Interviewer: The target is an FABP domain-containing protein from Cyclophyllidea.

Target sequence: MEKFLGIWKVESNEDFHKFLNHFGVPSPLARLVASFGSTTEFSRIDENTYEIAISSVKGKTQAAFKLGEEFNEKCSGDTLLKSKITIDNGVMKHFQYGGNDDITTTRTINGELMTVIYNVGDLTCSRIYKRCTK

Starting nanobody, numbered sequentially: QVKLEESGGGLVQAGGSLRLSCAASGRTFSDYNMGWFRQTPGKERELVAAINTDGSRTHYADSVKGRFTISRDNAKSTVYLQMNSLKPEDTAVYYCAARKSNSNKLYWGPGTQVTVSS

Predicted starting complex, target first:
């Protein structure tokens, strides 16, 4: 978890507008929204508890979690999903389920870059985040 | 609600330049993220450039990076697209688009034609 702590801002993406399309955002709007990216912050609350905070043009969300334990995660709008975050061999997997579509997000760090891969149904897309020194 | 009107389109030789303007009227332009889209017949509109509410973030399509510059003047309620080193492939109708933060609504101008001759 230590490598993931801090603030991360989107630097680039591959097909992220298609992820937005999957969740009902029409194409012109999806492309405009994807162009602005988002900020993800991982922080430590206590010895075994962490927080994920996501800030985007759609608003802010945050959730506390323990590795390997299910937690409720509020996503865009009012939707609550059941989520689990694990780290294995330096790879973070973020599972979100309990809705119509299960989402698996993989986060991998190389230096100051974090590669984020989204999987939902047959769709795969990615974003590259860069660590911020705030 | 915001109303948008593009200007500055026209016919230009390859290698030339044009500056498009999009004037906004209505409430609080500074609350809107702005984009320029373009469309050729039979194709969907493609995002060319985008700028956030205060201009601190911009985005460009790969096909126009280094040639086009988006900017905004919130005091004049106007967004601009400076188009340099124009190519025949840049020929399209150019549309200004606006989105207020936290909205699912996208407002469009009527478009302006840009034609680049060889």
């Amino acid at each position: 978890m230590e490598k993931f702590l801090g603030i991360w801002k989107v630097e680039s993406n591959e097909d992220f507008h298609k992820f937005l399309n999957h969740f009902g955002v029409p194409s012109p709007l999806a492309r405009l929204v994807a162009s602005f990216g988002s900020t993800t912050e991982f922080s430590r609350i206590d010895e075994n508890t962490y927080e994920i905070a996501i800030s985007s043009v759609k608003g802010k969300t945050q959730a506390a979690f323990k590795l390997g334990e299910e937690f409720n995660e509020k996503c865009s709008g009012d939707t609550l999903l059941k989520s689990k975050i694990t780290i294995d061999n330096g790879v973070m997997k973020h599972f979100q389920y309990g809705g119509n579509d299960d989402i698996t997000t993989t986060r991998t760090i190389n230096g100051e870059l974090m590669t984020v891969i989204y999987n939902v149904g047959d769709l795969t897309c990615s974003r590259i985040y860069k660590r911020c020194t705030k | 609600q915001v109303k948008l009107e593009e200007s500055g389109g026209g016919l230009v030789q390859a290698g030339g330049s044009l500056r498009l303007s999009c004037a906004a009227s209505g409430r609080t332009f500074s609350d809107y993220n702005m984009g320029w889209f373009r469309q050729t017949p039979g194709k969907e509109r493609e995002l060319v450039a985008a700028i956030n509410t205060d201009g601190s973030r911009t985005h460009y399509a790969d096909s126009v990076k280094g040639r086009f510059t988006i900017s905004r003047d919130n005091a004049k309620s106007t967004v601009y697209l400076q188009m340099n080193s124009l190519k025949p492939e840049d020929t399209a109708v150019y549309y200004c688009a606006a989105r207020k933060s936290n909205s699912n609504k996208l407002y469009w101008g009527p478009g302006t034609q840009v034609t680049v001759s060889s």

Designer: All structures and outcomes here come from computer predictions, with no experimental check.

Interviewer: The first candidate is N52W in the binder's CDR2, where the starting design has no reliable pose to show contacts. Is it bad news for predicted binding?

Designer: Yes, it is. The pose remains uncertain with tryptophan, so contacts cannot explain the drop. We keep the starting design.

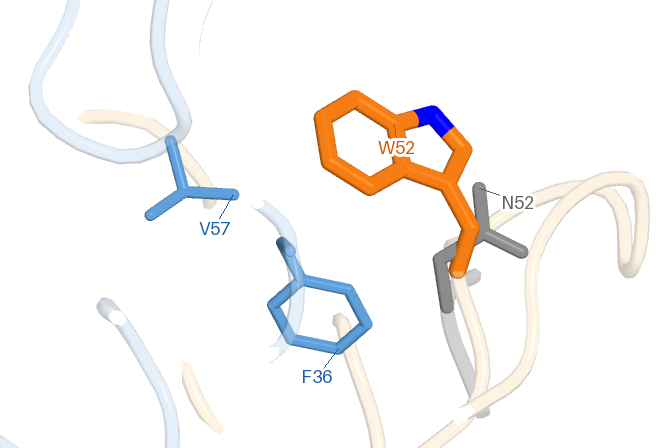
Binder N52W near target F36 and V57, with the old side chain gray, the new one orange and target residues blue. These views use one predicted model apiece and draw its polar contacts as dashes; the discussion ignores those that don't recur across predictions.

Interviewer: Which direction does predicted binding move with G35S/R99G, in CDR1 and CDR3, where the old contacts are also unknown?

Designer: Nowhere; it stays about flat. Adding a hydroxyl and removing a long, charged side chain still yields no convincing pose, so neither is kept.

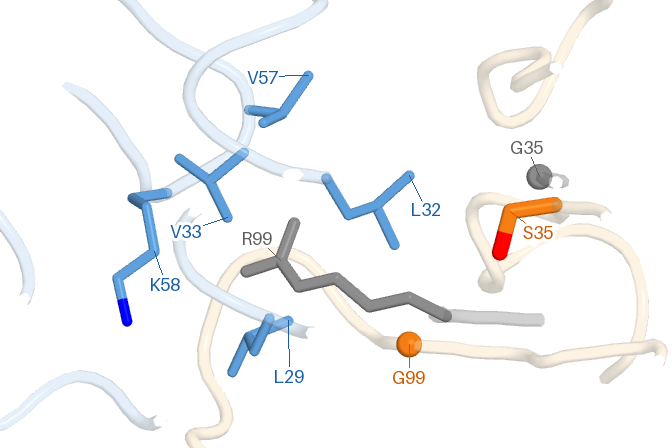
Binder G35S/R99G near target L29, L32 and V57.

Interviewer: Say whether R99Q, replacing that same arginine alone, hurts or helps modelled binding.

Designer: It helps greatly and becomes the running best. A credible pose appears, with binder Q99 resting against target L32 and V57 and hydrogen-bonding to V57's backbone. A neutral amide probably suits these greasy surroundings better than a charge, while offering contacts glycine cannot.

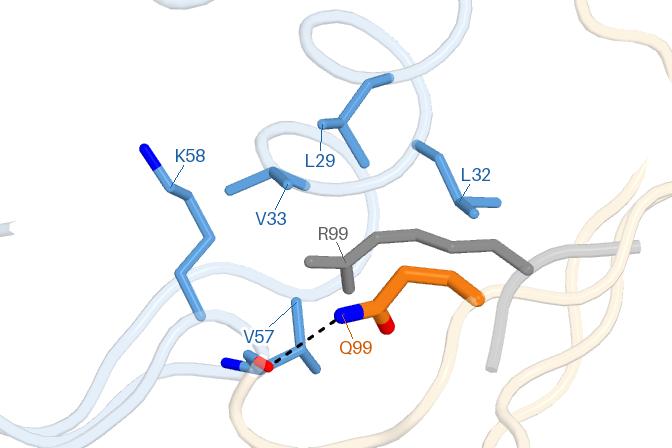
Binder R99Q near target L29, L32 and V57.

Interviewer: Binder N33 in CDR1 lies against target F36 and V57, while K105 in CDR3 makes no lasting contact. Describe the change in predicted affinity from N33A/K105Y.

Designer: It falls sharply, and the pose becomes unreliable. Alanine may leave a gap, or tyrosine may disturb CDR3; the two cannot be separated here.

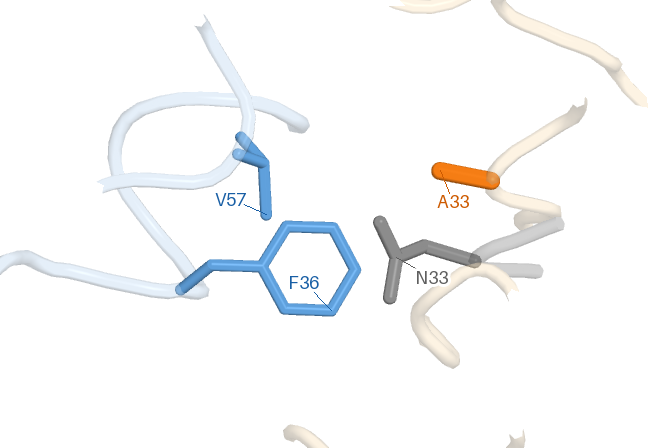
Binder N33A near target F36 and V57.

Interviewer: In CDR3, N102 touches target G59 and forms a backbone-to-backbone hydrogen bond with target V57, while L106 sits against target P28 and L29. Is N102D/L106P bad news for predicted binding?

Designer: Yes, very bad. Binder D102 has no stable contact, and P106 shifts to target P26 and L29. Binder Q99 trades its partners for target L29 and V33, while S101 picks up a bond to target V57's backbone. Either the new charge or proline's rigidity could be rearranging the loop.

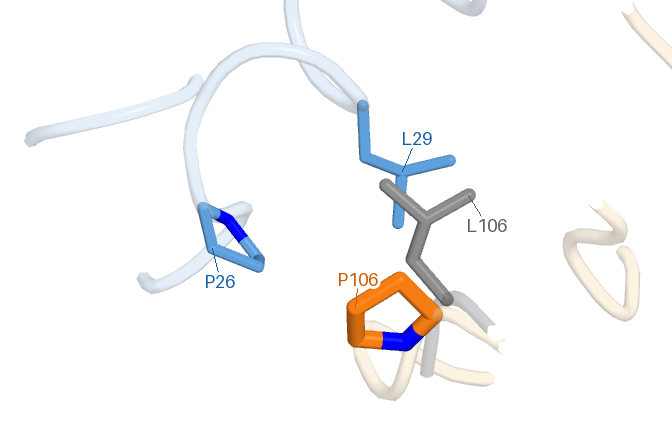
Binder L106P near target P26 and L29, with the old binder laid onto the new pose.

Interviewer: Binder S103 only grazes target V57 and K58, and L106 covers target P28 and L29. Which way does predicted binding move with S103G/L106Q?

Designer: Steeply downward, leaving no trustworthy pose. Glutamine puts a polar group on a hydrophobic patch and glycine may loosen the loop, so either could be responsible.

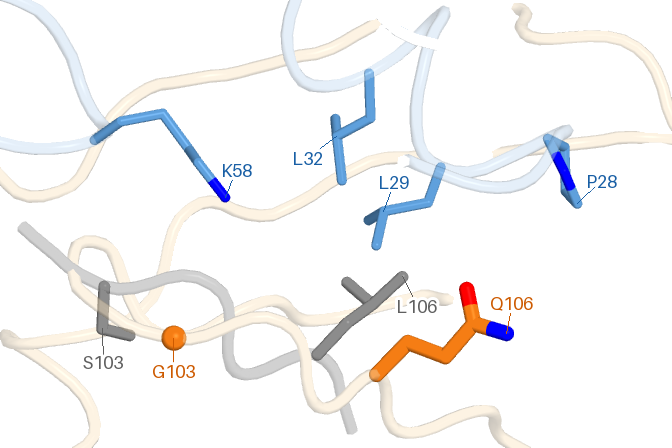
Binder S103G/L106Q near target P28, L29, L32 and K58.

Interviewer: Binder G35 just brushes target L32. Say whether G35V/L106F, which also replaces that leucine on target P28 and L29, hurts or helps modelled binding.

Designer: It hurts badly, and the pose is again uncertain. Both substitutions add bulk, so crowding at either site is plausible.

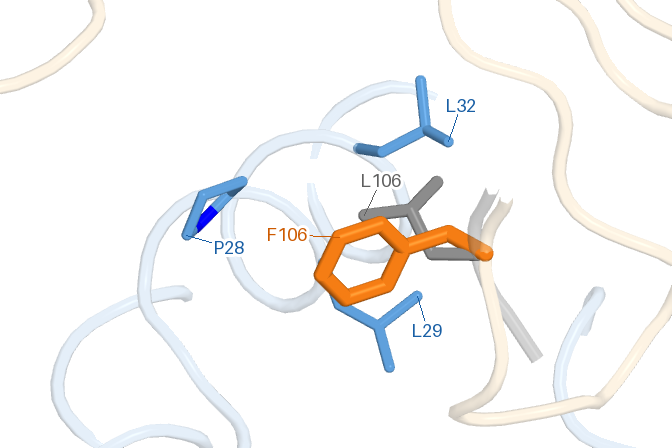
Binder L106F near target P28, L29 and L32, with the variant laid onto the earlier design's pose.

Interviewer: Describe the change in predicted affinity from N33I, replacing the asparagine against target F36 and V57.

Designer: It falls a long way, with no dependable pose left. Isoleucine branches next to the backbone, and that shape may fit poorly even among hydrophobic neighbors.

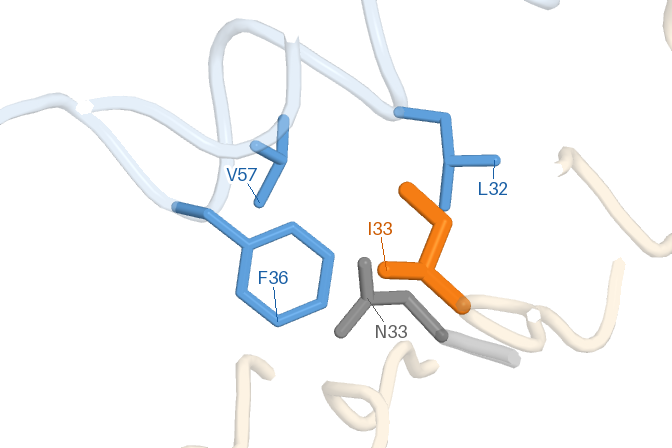
Binder N33I near target L32, F36 and V57.

Interviewer: Binder R57 in CDR2 hydrogen-bonds to the backbone of target F36. Is R57Q bad news for predicted binding?

Designer: No, neither good nor bad. Glutamine bonds to the backbone of target G37 instead, and binder Q99 swaps its packing on target V57 for L29. Another flexible hydrogen-bond donor seems adequate in this pose, but the running best keeps arginine.

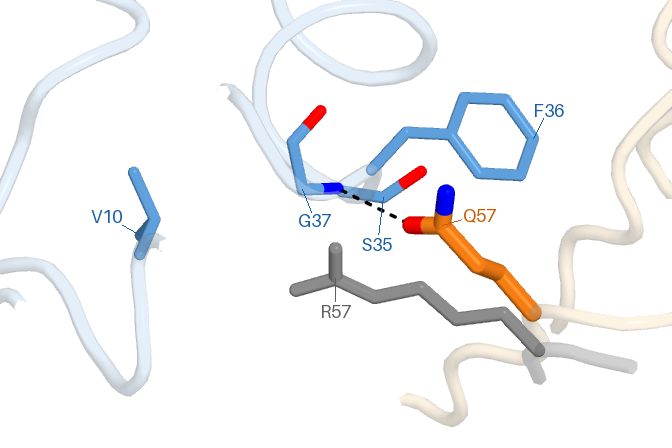
Binder R57Q near target S35, F36 and G37.

Interviewer: Which direction does predicted binding move with N102G, at the residue that touches target G59 and bonds to target V57?

Designer: It stays roughly level. Glycine loses the G59 contact but retains the bond between backbones, suggesting the side chain contributes little. Asparagine stays.

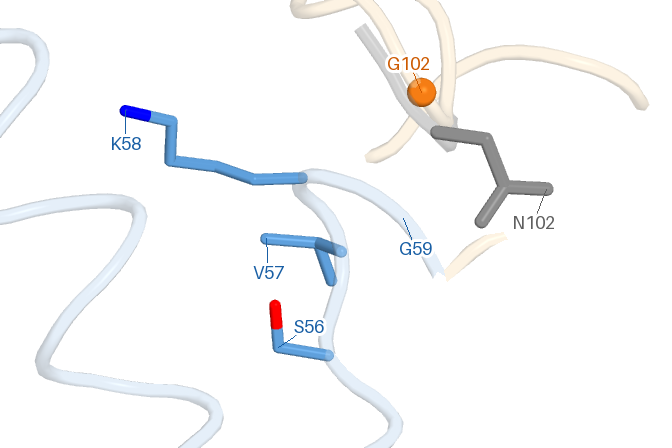
Binder N102G near target V57, K58 and G59.

Interviewer: Say whether N33M, at the position facing target F36 and V57, hurts or helps modelled binding.

Designer: It hurts. Methionine keeps both contacts and reaches target L32, but binder Q99 moves toward target L29, losing L32 and its hydrogen bond. Binder L47 also leaves target R31. The longer side chain may displace its neighbors.

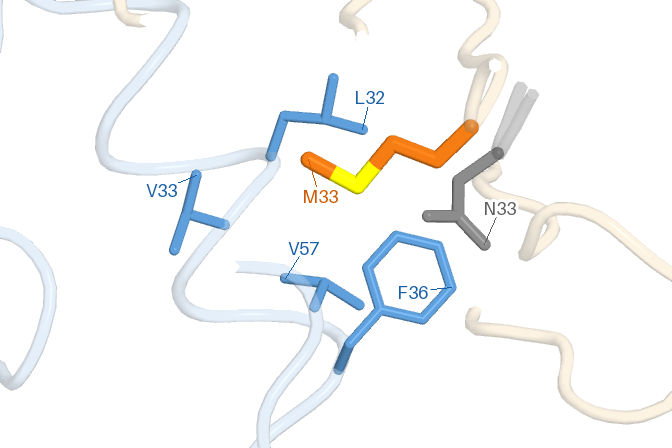
Binder N33M near target L32, F36 and V57.

Interviewer: Binder I51 in CDR2 scarcely meets target F36, and L106 rests on target P28 and L29. Describe the change in predicted affinity from I51L/L106Y.

Designer: It drops heavily. Binder L51 remains marginal, and Y106 holds only target L29, which binder Q99 now touches too. Binder L47 loses target R31. Tyrosine may fit the patch poorly, though I51L could also contribute.

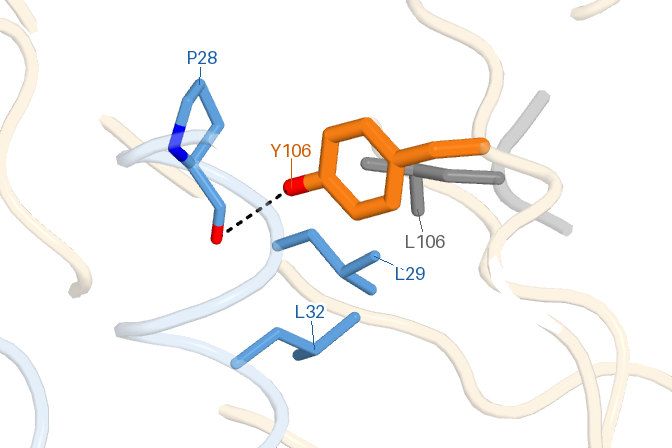
Binder L106Y near target P28, L29 and L32.

Interviewer: Binder T58 in CDR2 has no persistent contact, while Q99 touches target L32 and V57 and bonds to V57's backbone. Is T58I/Q99N bad news for predicted binding?

Designer: No, it's very good news, and both enter the running best. Binder I58 makes no steady contact either, and N99 now lies against target L29. New hydrogen bonds join binder R57 to target T39, binder S101 to target V57's backbone, and binder N104 to target G24's backbone. Binder N102 loses its contacts, and L47 loses target R31. The shorter amide may let CDR3 settle differently, or isoleucine may steady the CDR2 strand; neither can be credited alone.

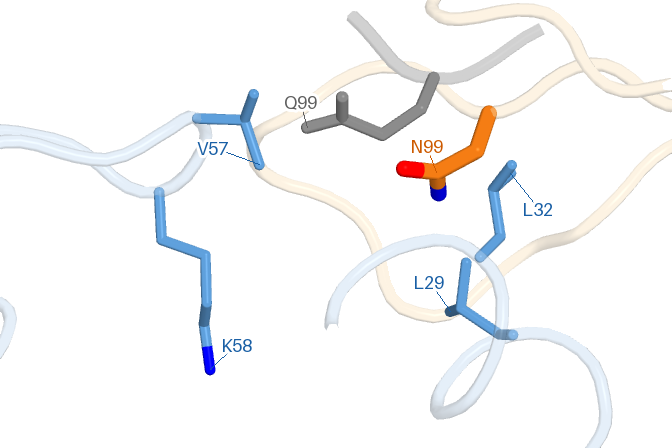
Binder Q99N near target L29, L32 and V57.

Interviewer: Binder R57 now lies against target F36 and bonds to both its backbone and target T39. Which way does predicted binding move with R57Y?

Designer: Far downward. Tyrosine still touches F36 but forms neither bond, and binder N104 loses target G24 and P26. A rigid ring may be unable to follow arginine's path, shifting the wider interface.

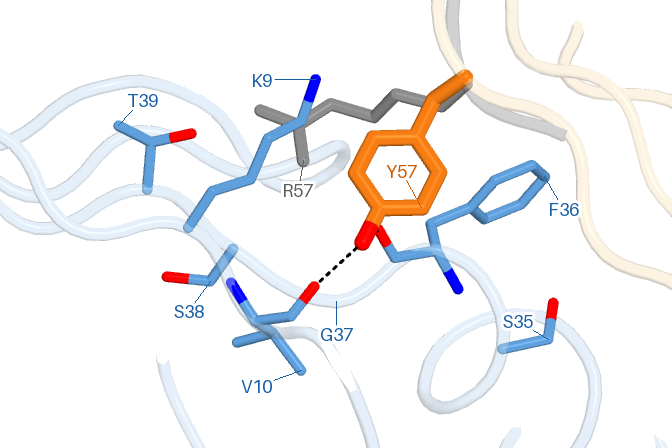
Binder R57Y near target F36, G37 and T39.

Interviewer: Say whether R57K/L106F hurts or helps modelled binding, replacing the arginine on target F36 and T39 and the leucine on target P28 and L29.

Designer: It hurts severely. Lysine retains only the F36 packing, while phenylalanine adds target L32 to leucine's partners. Binder N104 abandons target G24 and P26 for a bond to target K58. Positive charge and extra hydrophobic contact seem insufficient, though the blame cannot be divided.

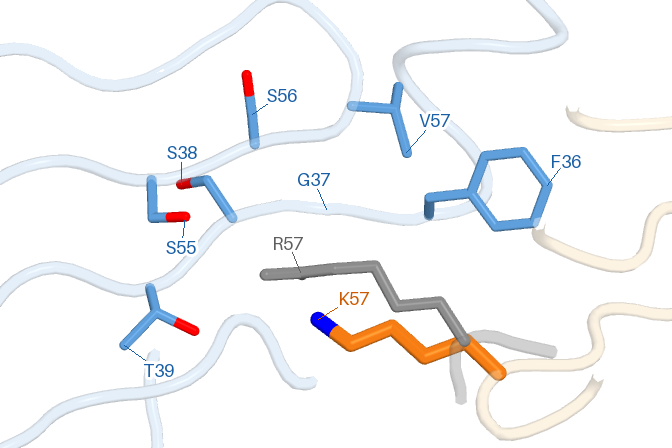
Binder R57K near target F36, G37 and T39.

Interviewer: Describe the change in predicted affinity from R57Y/N99S, altering that arginine along with the asparagine against target L29.

Designer: It falls steeply. Tyrosine again touches target F36 without hydrogen bonds, serine only skims target L29 and L32, and binder N104 loses its bond to target G24. R57Y alone already causes a large drop, so serine's own effect is unclear.

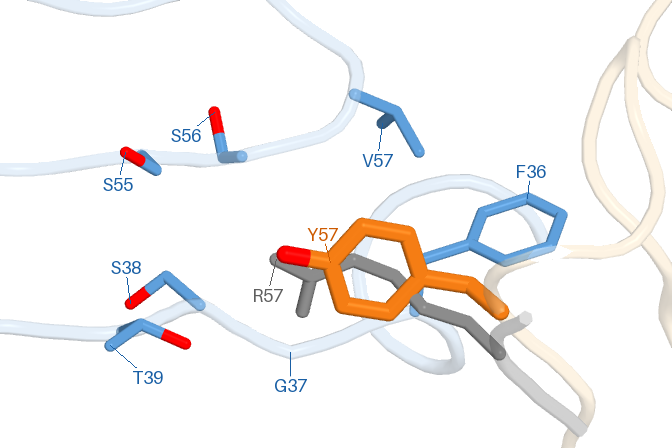
Binder R57Y near target F36, G37 and T39.

Interviewer: In the running best, binder N33 touches just target F36. Is N33L bad news for predicted binding?

Designer: No, it's about neutral, so asparagine stays. Leucine adds contact with target V57, but binder R57 loses both hydrogen bonds and S101 loses its own. Better packing may offset those losses, which suggests the bonds are not indispensable.

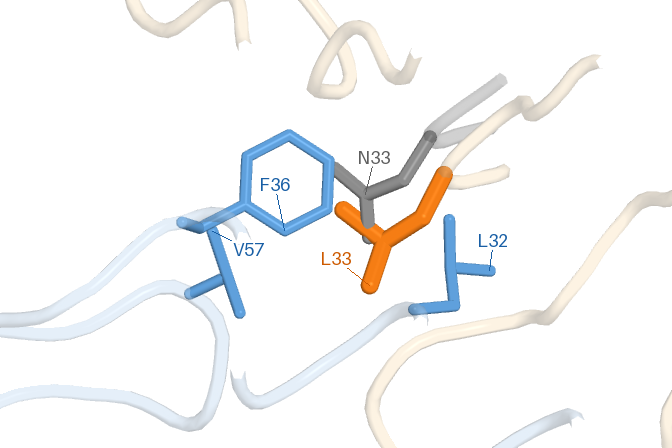
Binder N33L near target L32, F36 and V57.

Interviewer: Which design is best overall?

Designer: The one carrying T58I/R99N relative to the start. Its predicted binding is far better, and its modelled interface is moderately confident.

Final sequence: QVKLEESGGGLVQAGGSLRLSCAASGRTFSDYNMGWFRQTPGKERELVAAINTDGSRIHYADSVKGRFTISRDNAKSTVYLQMNSLKPEDTAVYYCAANKSNSNKLYWGPGTQVTVSS

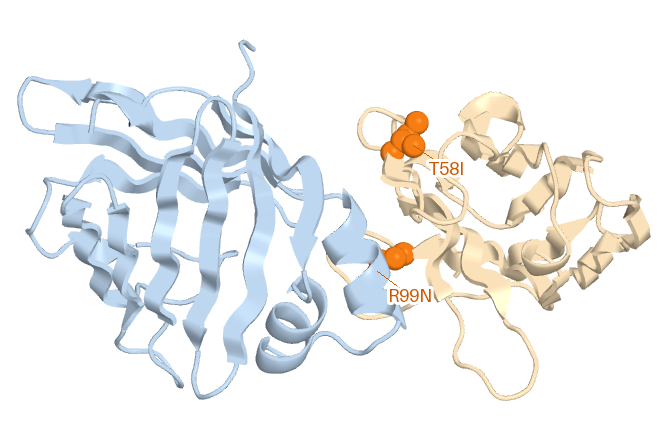
The whole final complex, with the target pale blue, the binder pale orange and side chains differing from the start as orange spheres.

Interviewer: What does this target want from a binder?

Designer: The predictions favor covering its hydrophobic helical residues, with hydrogen bonds around the edges. Binder F37, L106 and W108 meet target P28; binder N99 and L106 meet target L29; and binder L47 and H59 meet target L32 and S35, respectively. Binder N33, A50, N52 and R57 surround target F36. At the edges, binder R57 bonds to target T39 and F36's backbone, while binder S101 and N104 bond to the backbones of target V57 and G24.

In the binder, they favor a neutral amide at 99, best as asparagine alongside I58. Position 57 suits arginine, with glutamine tolerated in the earlier pose and tyrosine disfavored. Position 33 suits asparagine, or leucine in the final design, whereas isoleucine and methionine lower predicted binding in the earlier one. Leucine is the safest choice at 106, although every replacement there comes with a second substitution. Above all, the predictions argue against adding bulk just to gain contacts, since a larger side chain can cost its neighbors theirs.